The site on the DUF4258 domain-containing protein from Chloroflexota posed a problem of mixed chemistry. Arginines and lysines crowded a surface of strands, helices and loops, interspersed with glutamates, tyrosines and isoleucines, so a binder had to accommodate both charged and nonpolar groups. All structures and changes in binding described here were computed, and none was measured.

Target sequence: MPYRVSNHAREEAQRRGIPMELIQQVMASPGQIVAAHRGRNAYQSKVEIDGALYLVRIIVELGDPTSIITVYRTSKIEKYWSSDE

Starting binder: DVEREREGFRSALATLEDQLPPRLLARARRIMRLSPGARRRLKREIQAELARQGDPEAIEALGDYVVAGERLERAIREERARQ

This is the structural model for those sequences.
Amino acid sequence: MPYRVSNHAREEAQRRGIPMELIQQVMASPGQIVAAHRGRNAYQSKVEIDGALYLVRIIVELGDPTSIITVYRTSKIEKYWSSDE
Amino acid sequence: DVEREREGFRSALATLEDQLPPRLLARARRIMRLSPGARRRLKREIQAELARQGDPEAIEALGDYVVAGERLERAIREERARQ
Repeated sequence: MPYRVSNHAREEAQRRGIPMELIQQVMASPGQIVAAHRGRNAYQSKVEIDGALYLVRIIVELGDPTSIITVYRTSKIEKYWSSDE
Repeated sequence: DVEREREGFRSALATLEDQLPPRLLARARRIMRLSPGARRRLKREIQAELARQGDPEAIEALGDYVVAGERLERAIREERARQ
């Protein structure tokens, strides 16, 4: 699936230690895709970073092409992770 | 320029919206309309609540939102000064 990454999303990912390779992996094979605010989707995966488990969340707006609006990681996995699987 | 800073603000707001509970988000959305002193006070109040919830990423998101808003304000001011 083609997508675009805004300059700001690239800068935020870099500042947060989220390499573009990880973004590509999550977008290609997300652990879950869940609804986010304002009709957006979150592509998310559990990732080990420096010996600790985080959830990487990639917030996208659907379109032609789909756009990555922002990327962040969070320690609060249970807040976002669907447990029905 | 103003459009680049607007996109940065939109991205910071999206991050904040994704992480803050509705009551805190409603307060945070108004923060950029406040004077600098009132803005610092409200930011501190919201961050204290997020700290009690153990959410350091949301605390960072609020800080990033305020910084992005200040960058946008500056860009708009500079554009008007050139007119």

In the starting model, the binder's helix 1 lay along the target's strands, while a loop and helix 4 reached target residues T74 to K79, R15 and R16. Each mutant was made from, and compared with, the best design so far, called the incumbent. All swaps were in the binder.

The helix 1 swaps A14→L and D18→N together were predicted to diminish binding greatly. Binder D18 had formed a salt bridge with target R57, hydrogen-bonded to Y72 and packed against I59 and Y72, while binder A14 only grazed target R40, I69 and T70. The mutant could not be placed reliably. Lost charge, added bulk or both may have been responsible.

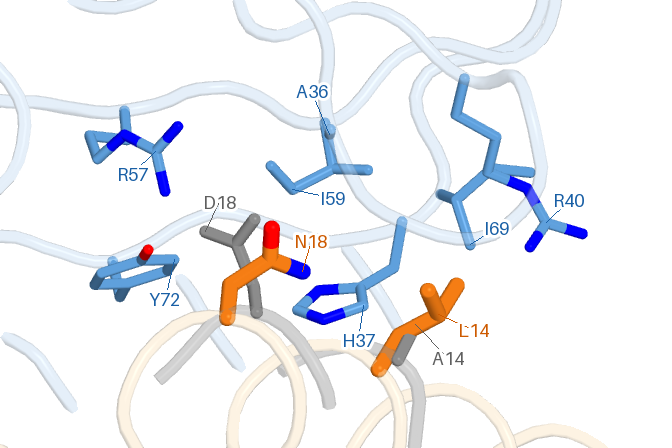
D18→N and A14→L near target R40, R57, I59, I69 and Y72, with old side chains gray, new ones orange and target residues blue. The close-ups each come from a single predicted structure, whose polar contacts are dashed; the text follows the consensus of the predictions, so the two can differ.

With S11→K and A14→Q, predicted affinity fell steeply. Binder S11 had rested against target H8 and hydrogen-bonded to the I69 backbone. Both swaps put longer side chains where small ones faced the target, which may have crowded the interface, but no dependable complex emerged to show it.

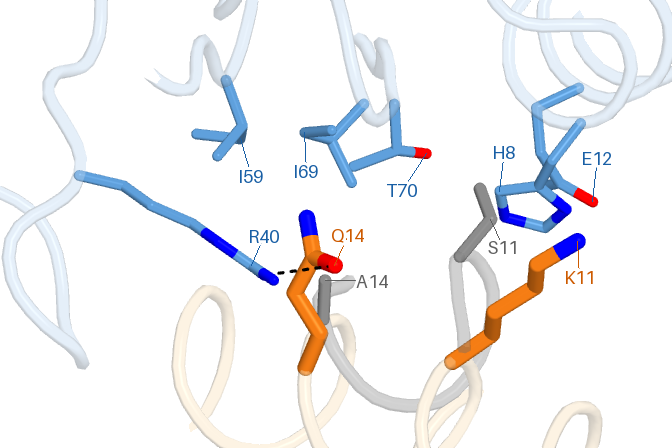
S11→K and A14→Q near target H8, R40, I69 and T70.

The single swap D18→F came out far behind in the prediction, with no well-defined binding geometry. A phenyl ring can neither pair with target R57 nor hydrogen-bond to the Y72 hydroxyl, suggesting that nonpolar bulk was a poor substitute for the carboxylate.

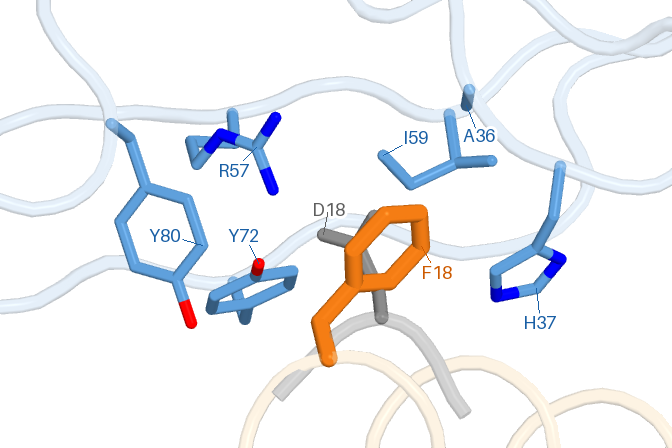
D18→F beside target R57, I59, Y72 and Y80.

In helix 4, E57→R with E60→Q sharply reduced predicted binding. Binder E57 had lain against target T74 and hydrogen-bonded to the S75 backbone, and binder E60 had paired with target R15. The mutant's placement was uncertain. Removing two acids and adding a base probably suited this cationic surface badly, though the swaps were not separated.

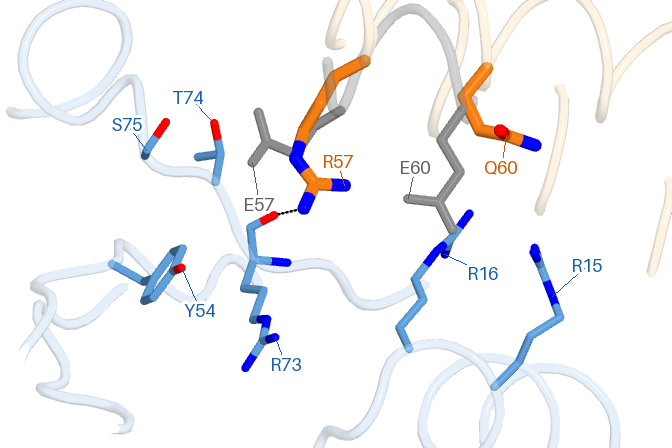
E57→R and E60→Q near target R15, T74 and S75.

The loop swap D55→K was predicted to diminish binding severely. Binder D55 had packed against target K76 and formed a salt bridge with K79. A lysine would presumably be repelled by both, and no credible arrangement of the complex was found.

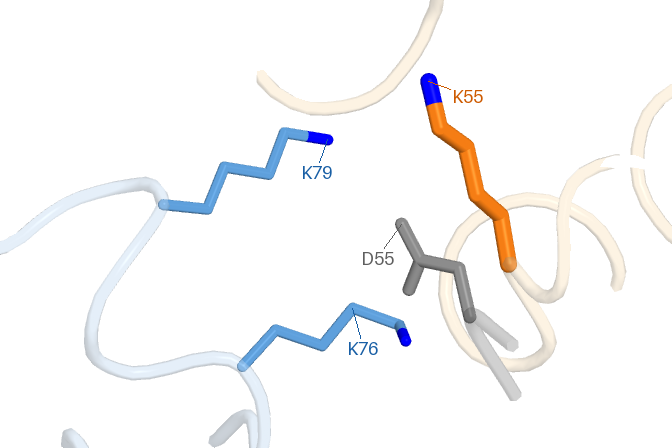
D55→K beside target K76 and K79.

With Q19→E in helix 1, predicted affinity rose greatly. The glutamine had packed on target Y72 and made a backbone hydrogen bond with K79. Glutamate kept both, adding a salt bridge and a backbone hydrogen bond with target K76 and hydrogen bonds to T74 and Y80. Binder D18 gained backbone hydrogen bonds with target K79 and Y80, and binder S11 bonded to target T70, although binder E17 and D18 shed some other contacts. A charge added with almost no change in shape apparently organized this polar patch. The mutant became the incumbent.

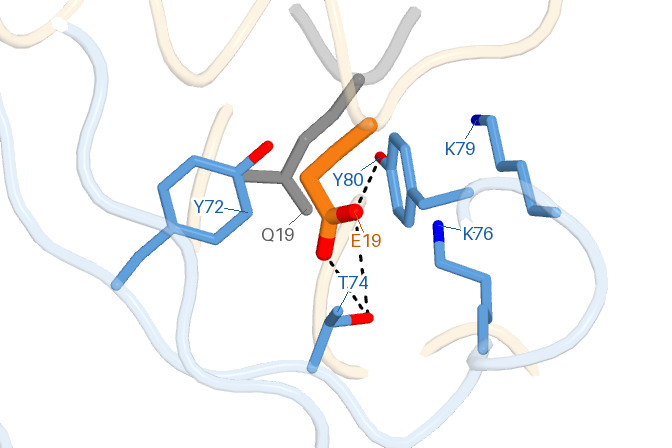
Q19→E among target Y72, T74, K76, K79 and Y80.

The conservative pair E17→D and E57→Q came out far behind in the prediction. Binder E17 had contacted target H37 and paired with R38, while binder E57 had hydrogen-bonded to target T74 and S75. The mutant lacked a trustworthy pose, so the cost could not be divided between shorter reach at 17 and lost charge at 57.

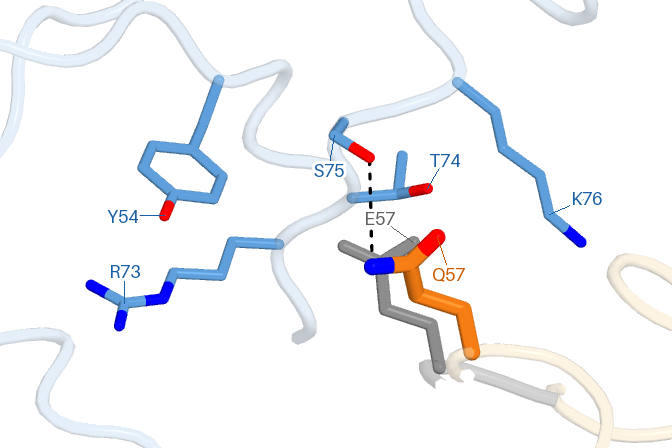
E57→Q near target T74, S75 and K76.

After E19→Y, predicted binding was essentially unchanged, and the incumbent stayed. The tyrosine made no persistent target contact in place of the glutamate's network, and the binder adopted a different pose. The contacts did not explain the tie, which gave no evidence that tyrosine could do the glutamate's job in the original pose.

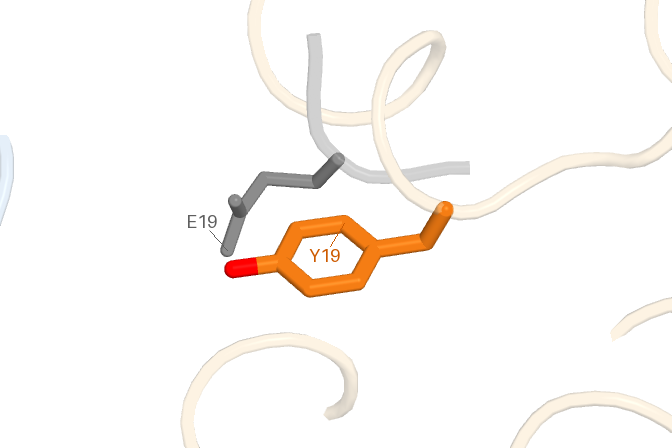
E19→Y, with the old binder superimposed on the new pose and no target residue close enough to draw.

At the same position, E19→V greatly reduced predicted binding. Valine retained the packing on target Y72 and the backbone bond with K79, but lost the links to T74, K76 and Y80. The hydrogen bonds that binder S11 and D18 had gained also disappeared, and salt bridges regained by binder E17 and D55 did not compensate. Within this pose, the carboxylate seemed to matter more than packing alone.

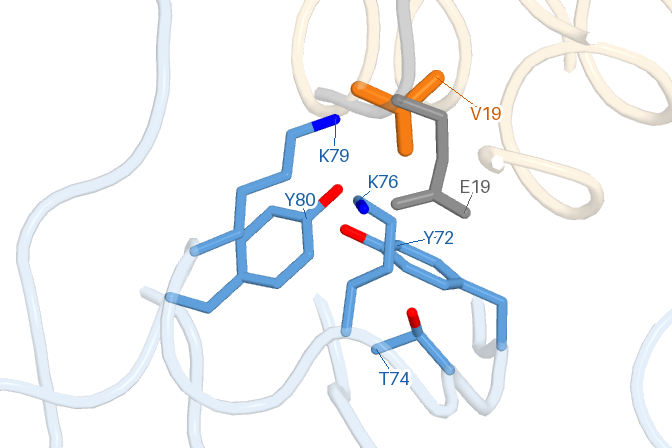
E19→V among target Y72, T74, K76, K79 and Y80.

Near the start of helix 1, E7→M with G8→L left predicted affinity about level. The original residues had only brushed the target. Methionine now packed on target H8, and leucine on H8 and E12, but this extra contact at the rim brought no evident benefit, and neither swap was kept.

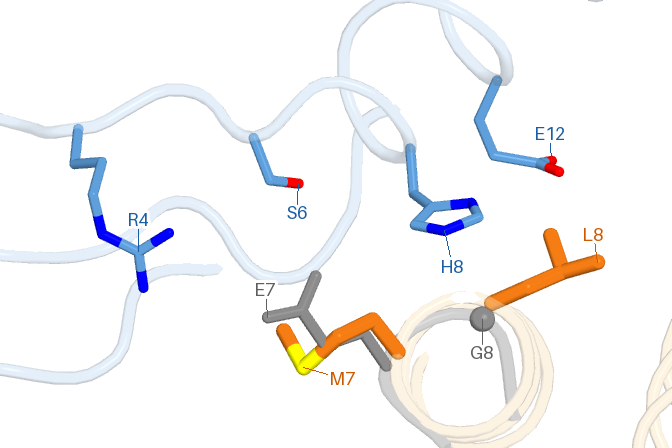
G8→L and E7→M near target S6, H8 and E12.

The combination of R10→E and T15→I was predicted to boost binding. Binder R10 had paired with target E61 but sat close to the like-charged R40; glutamate formed a salt bridge with R40 instead. Isoleucine extended the threonine's packing on target Y72 to include T70, while binder S11 lost its bond to the target I69 backbone. Relief of repulsion and better nonpolar packing were both plausible causes, and both swaps entered the incumbent.

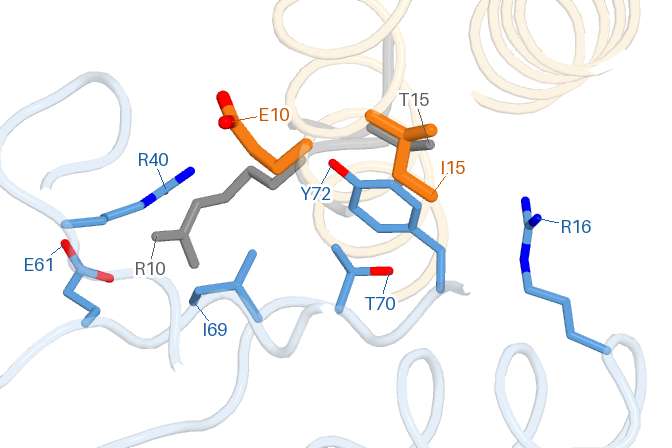
T15→I and R10→E near target R40, E61, T70 and Y72.

R4→Y with E7→D came out ahead in the prediction, and both were carried forward. Binder R4 had scarcely reached target E11, whereas tyrosine packed on H8 and E11 and hydrogen-bonded to E11. Binder position 7 remained marginal to target S6 and H8. The new contacts pointed to the tyrosine, whose ring and hydroxyl suit such a partly polar edge, but it was not tested alone.

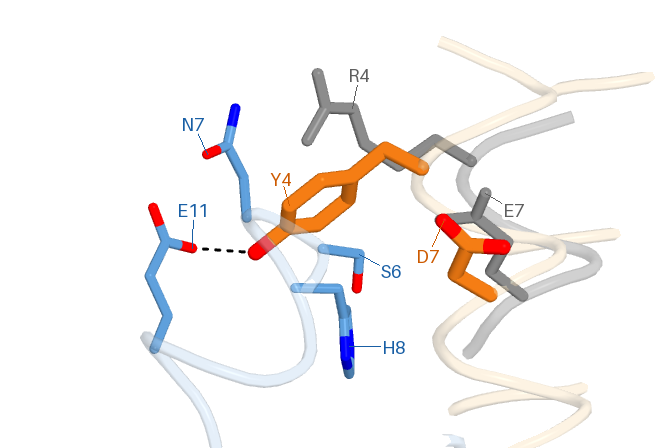
R4→Y and E7→D near target S6, H8 and E11.

Predicted affinity fell with G8→Q. Where glycine had hardly met the target, glutamine packed on target H8 and hydrogen-bonded to E12, but binder Y4 lost its packing on target E11. Leucine had been tolerated here before Y4 was introduced, so the glutamine may have competed with the tyrosine for this edge.

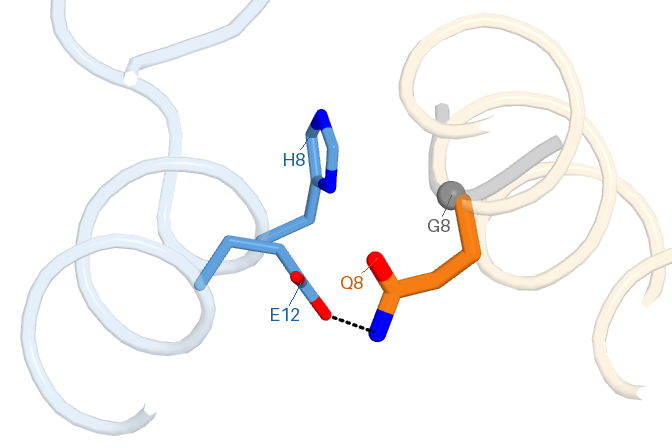
G8→Q beside target H8 and E12.

Y4→S with D18→Q also reduced predicted binding. Serine held none of the tyrosine's contacts. Glutamine kept the backbone bonds with target K79 and Y80 and packed on I59, but traded the R57 salt bridge for a hydrogen bond and lost Y72, which bonded to binder E19 instead. Either swap could have accounted for the decline.

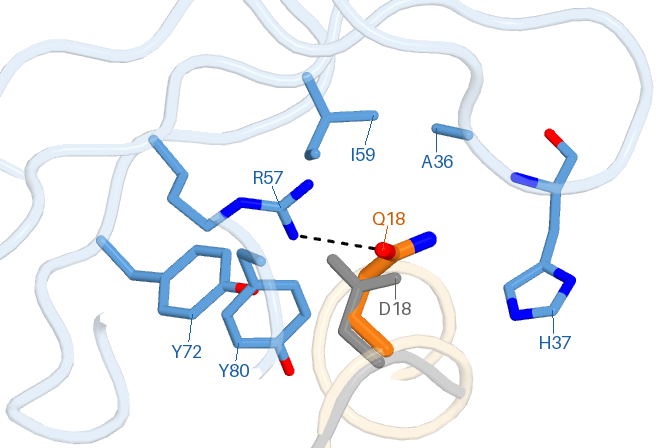
D18→Q beside target R57, I59, Y72 and Y80.

D18→V alone was predicted to diminish binding greatly. Valine preserved the backbone bonds and the packing on target Y80, but lost both R57 and Y72. Neighboring binder E19 also lost its packing on target Y72 and its backbone bond with K76. As with phenylalanine, a nonpolar side chain apparently could not replace the aspartate's polar interactions.

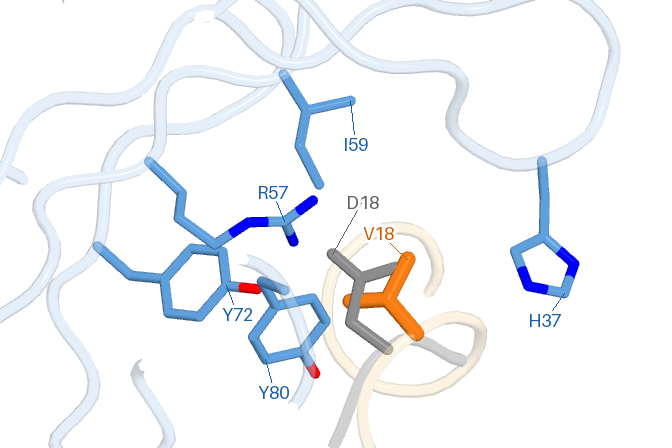
D18→V beside target R57, I59, Y72 and Y80.

The helix 4 swap A58→V came out far behind in the prediction. Alanine had only skimmed target K76, and valine made no lasting contact. Elsewhere, binder Y4 lost target E11 and binder E19 lost its packing on target Y72, while binder Y4 and S11 gained backbone hydrogen bonds. The branched side chain may have shifted the helices, but local contacts did not explain so large a loss.

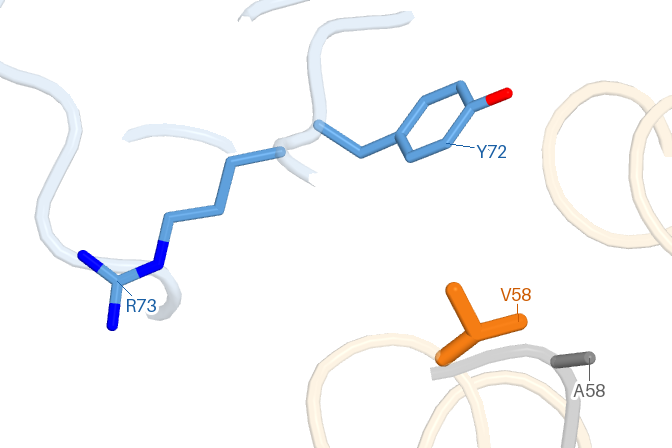
A58→V near target Y72 and R73, with the old binder superimposed on the new pose.

The best design overall carried R4→Y, E7→D, R10→E, T15→I and Q19→E. Its interface was modelled with confidence, and its predicted binding was greatly improved over the start.

Final binder: DVEYERDGFESALAILEDELPPRLLARARRIMRLSPGARRRLKREIQAELARQGDPEAIEALGDYVVAGERLERAIREERARQ

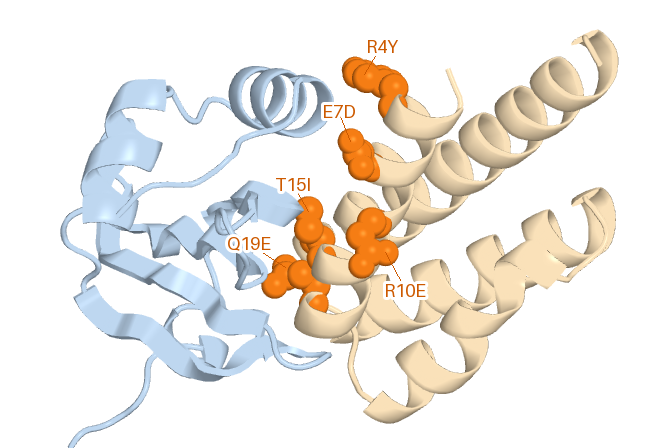
The whole final complex, with the target pale blue, the binder pale orange and side chains that differ from the start as orange spheres.

The predictions favored a binder that met the target's basic residues with well-placed carboxylates. At the center were binder D18, against target R57 and Y72, and binder E19, against target K76 and Y80. Around them, binder E10 paired with target R40, E17 with R38, D55 with K76, and D64 with R15 and R16, while binder E57 hydrogen-bonded to target T74 and S75. Packing came from a branched nonpolar residue at binder position 15, over target T70 and Y72, and a tyrosine at binder position 4, against target H8 and E11, although each arrived with a second swap.

The predictions disfavored nonpolar replacements for binder D18, valine at 19 or 58, lysine at 55, and glutamine at 8 alongside Y4. Paired swaps suggested, less firmly, keeping binder positions 11 and 14 small and retaining glutamate at 17, 57 and 60. Extra contacts at the rim did not by themselves raise predicted affinity.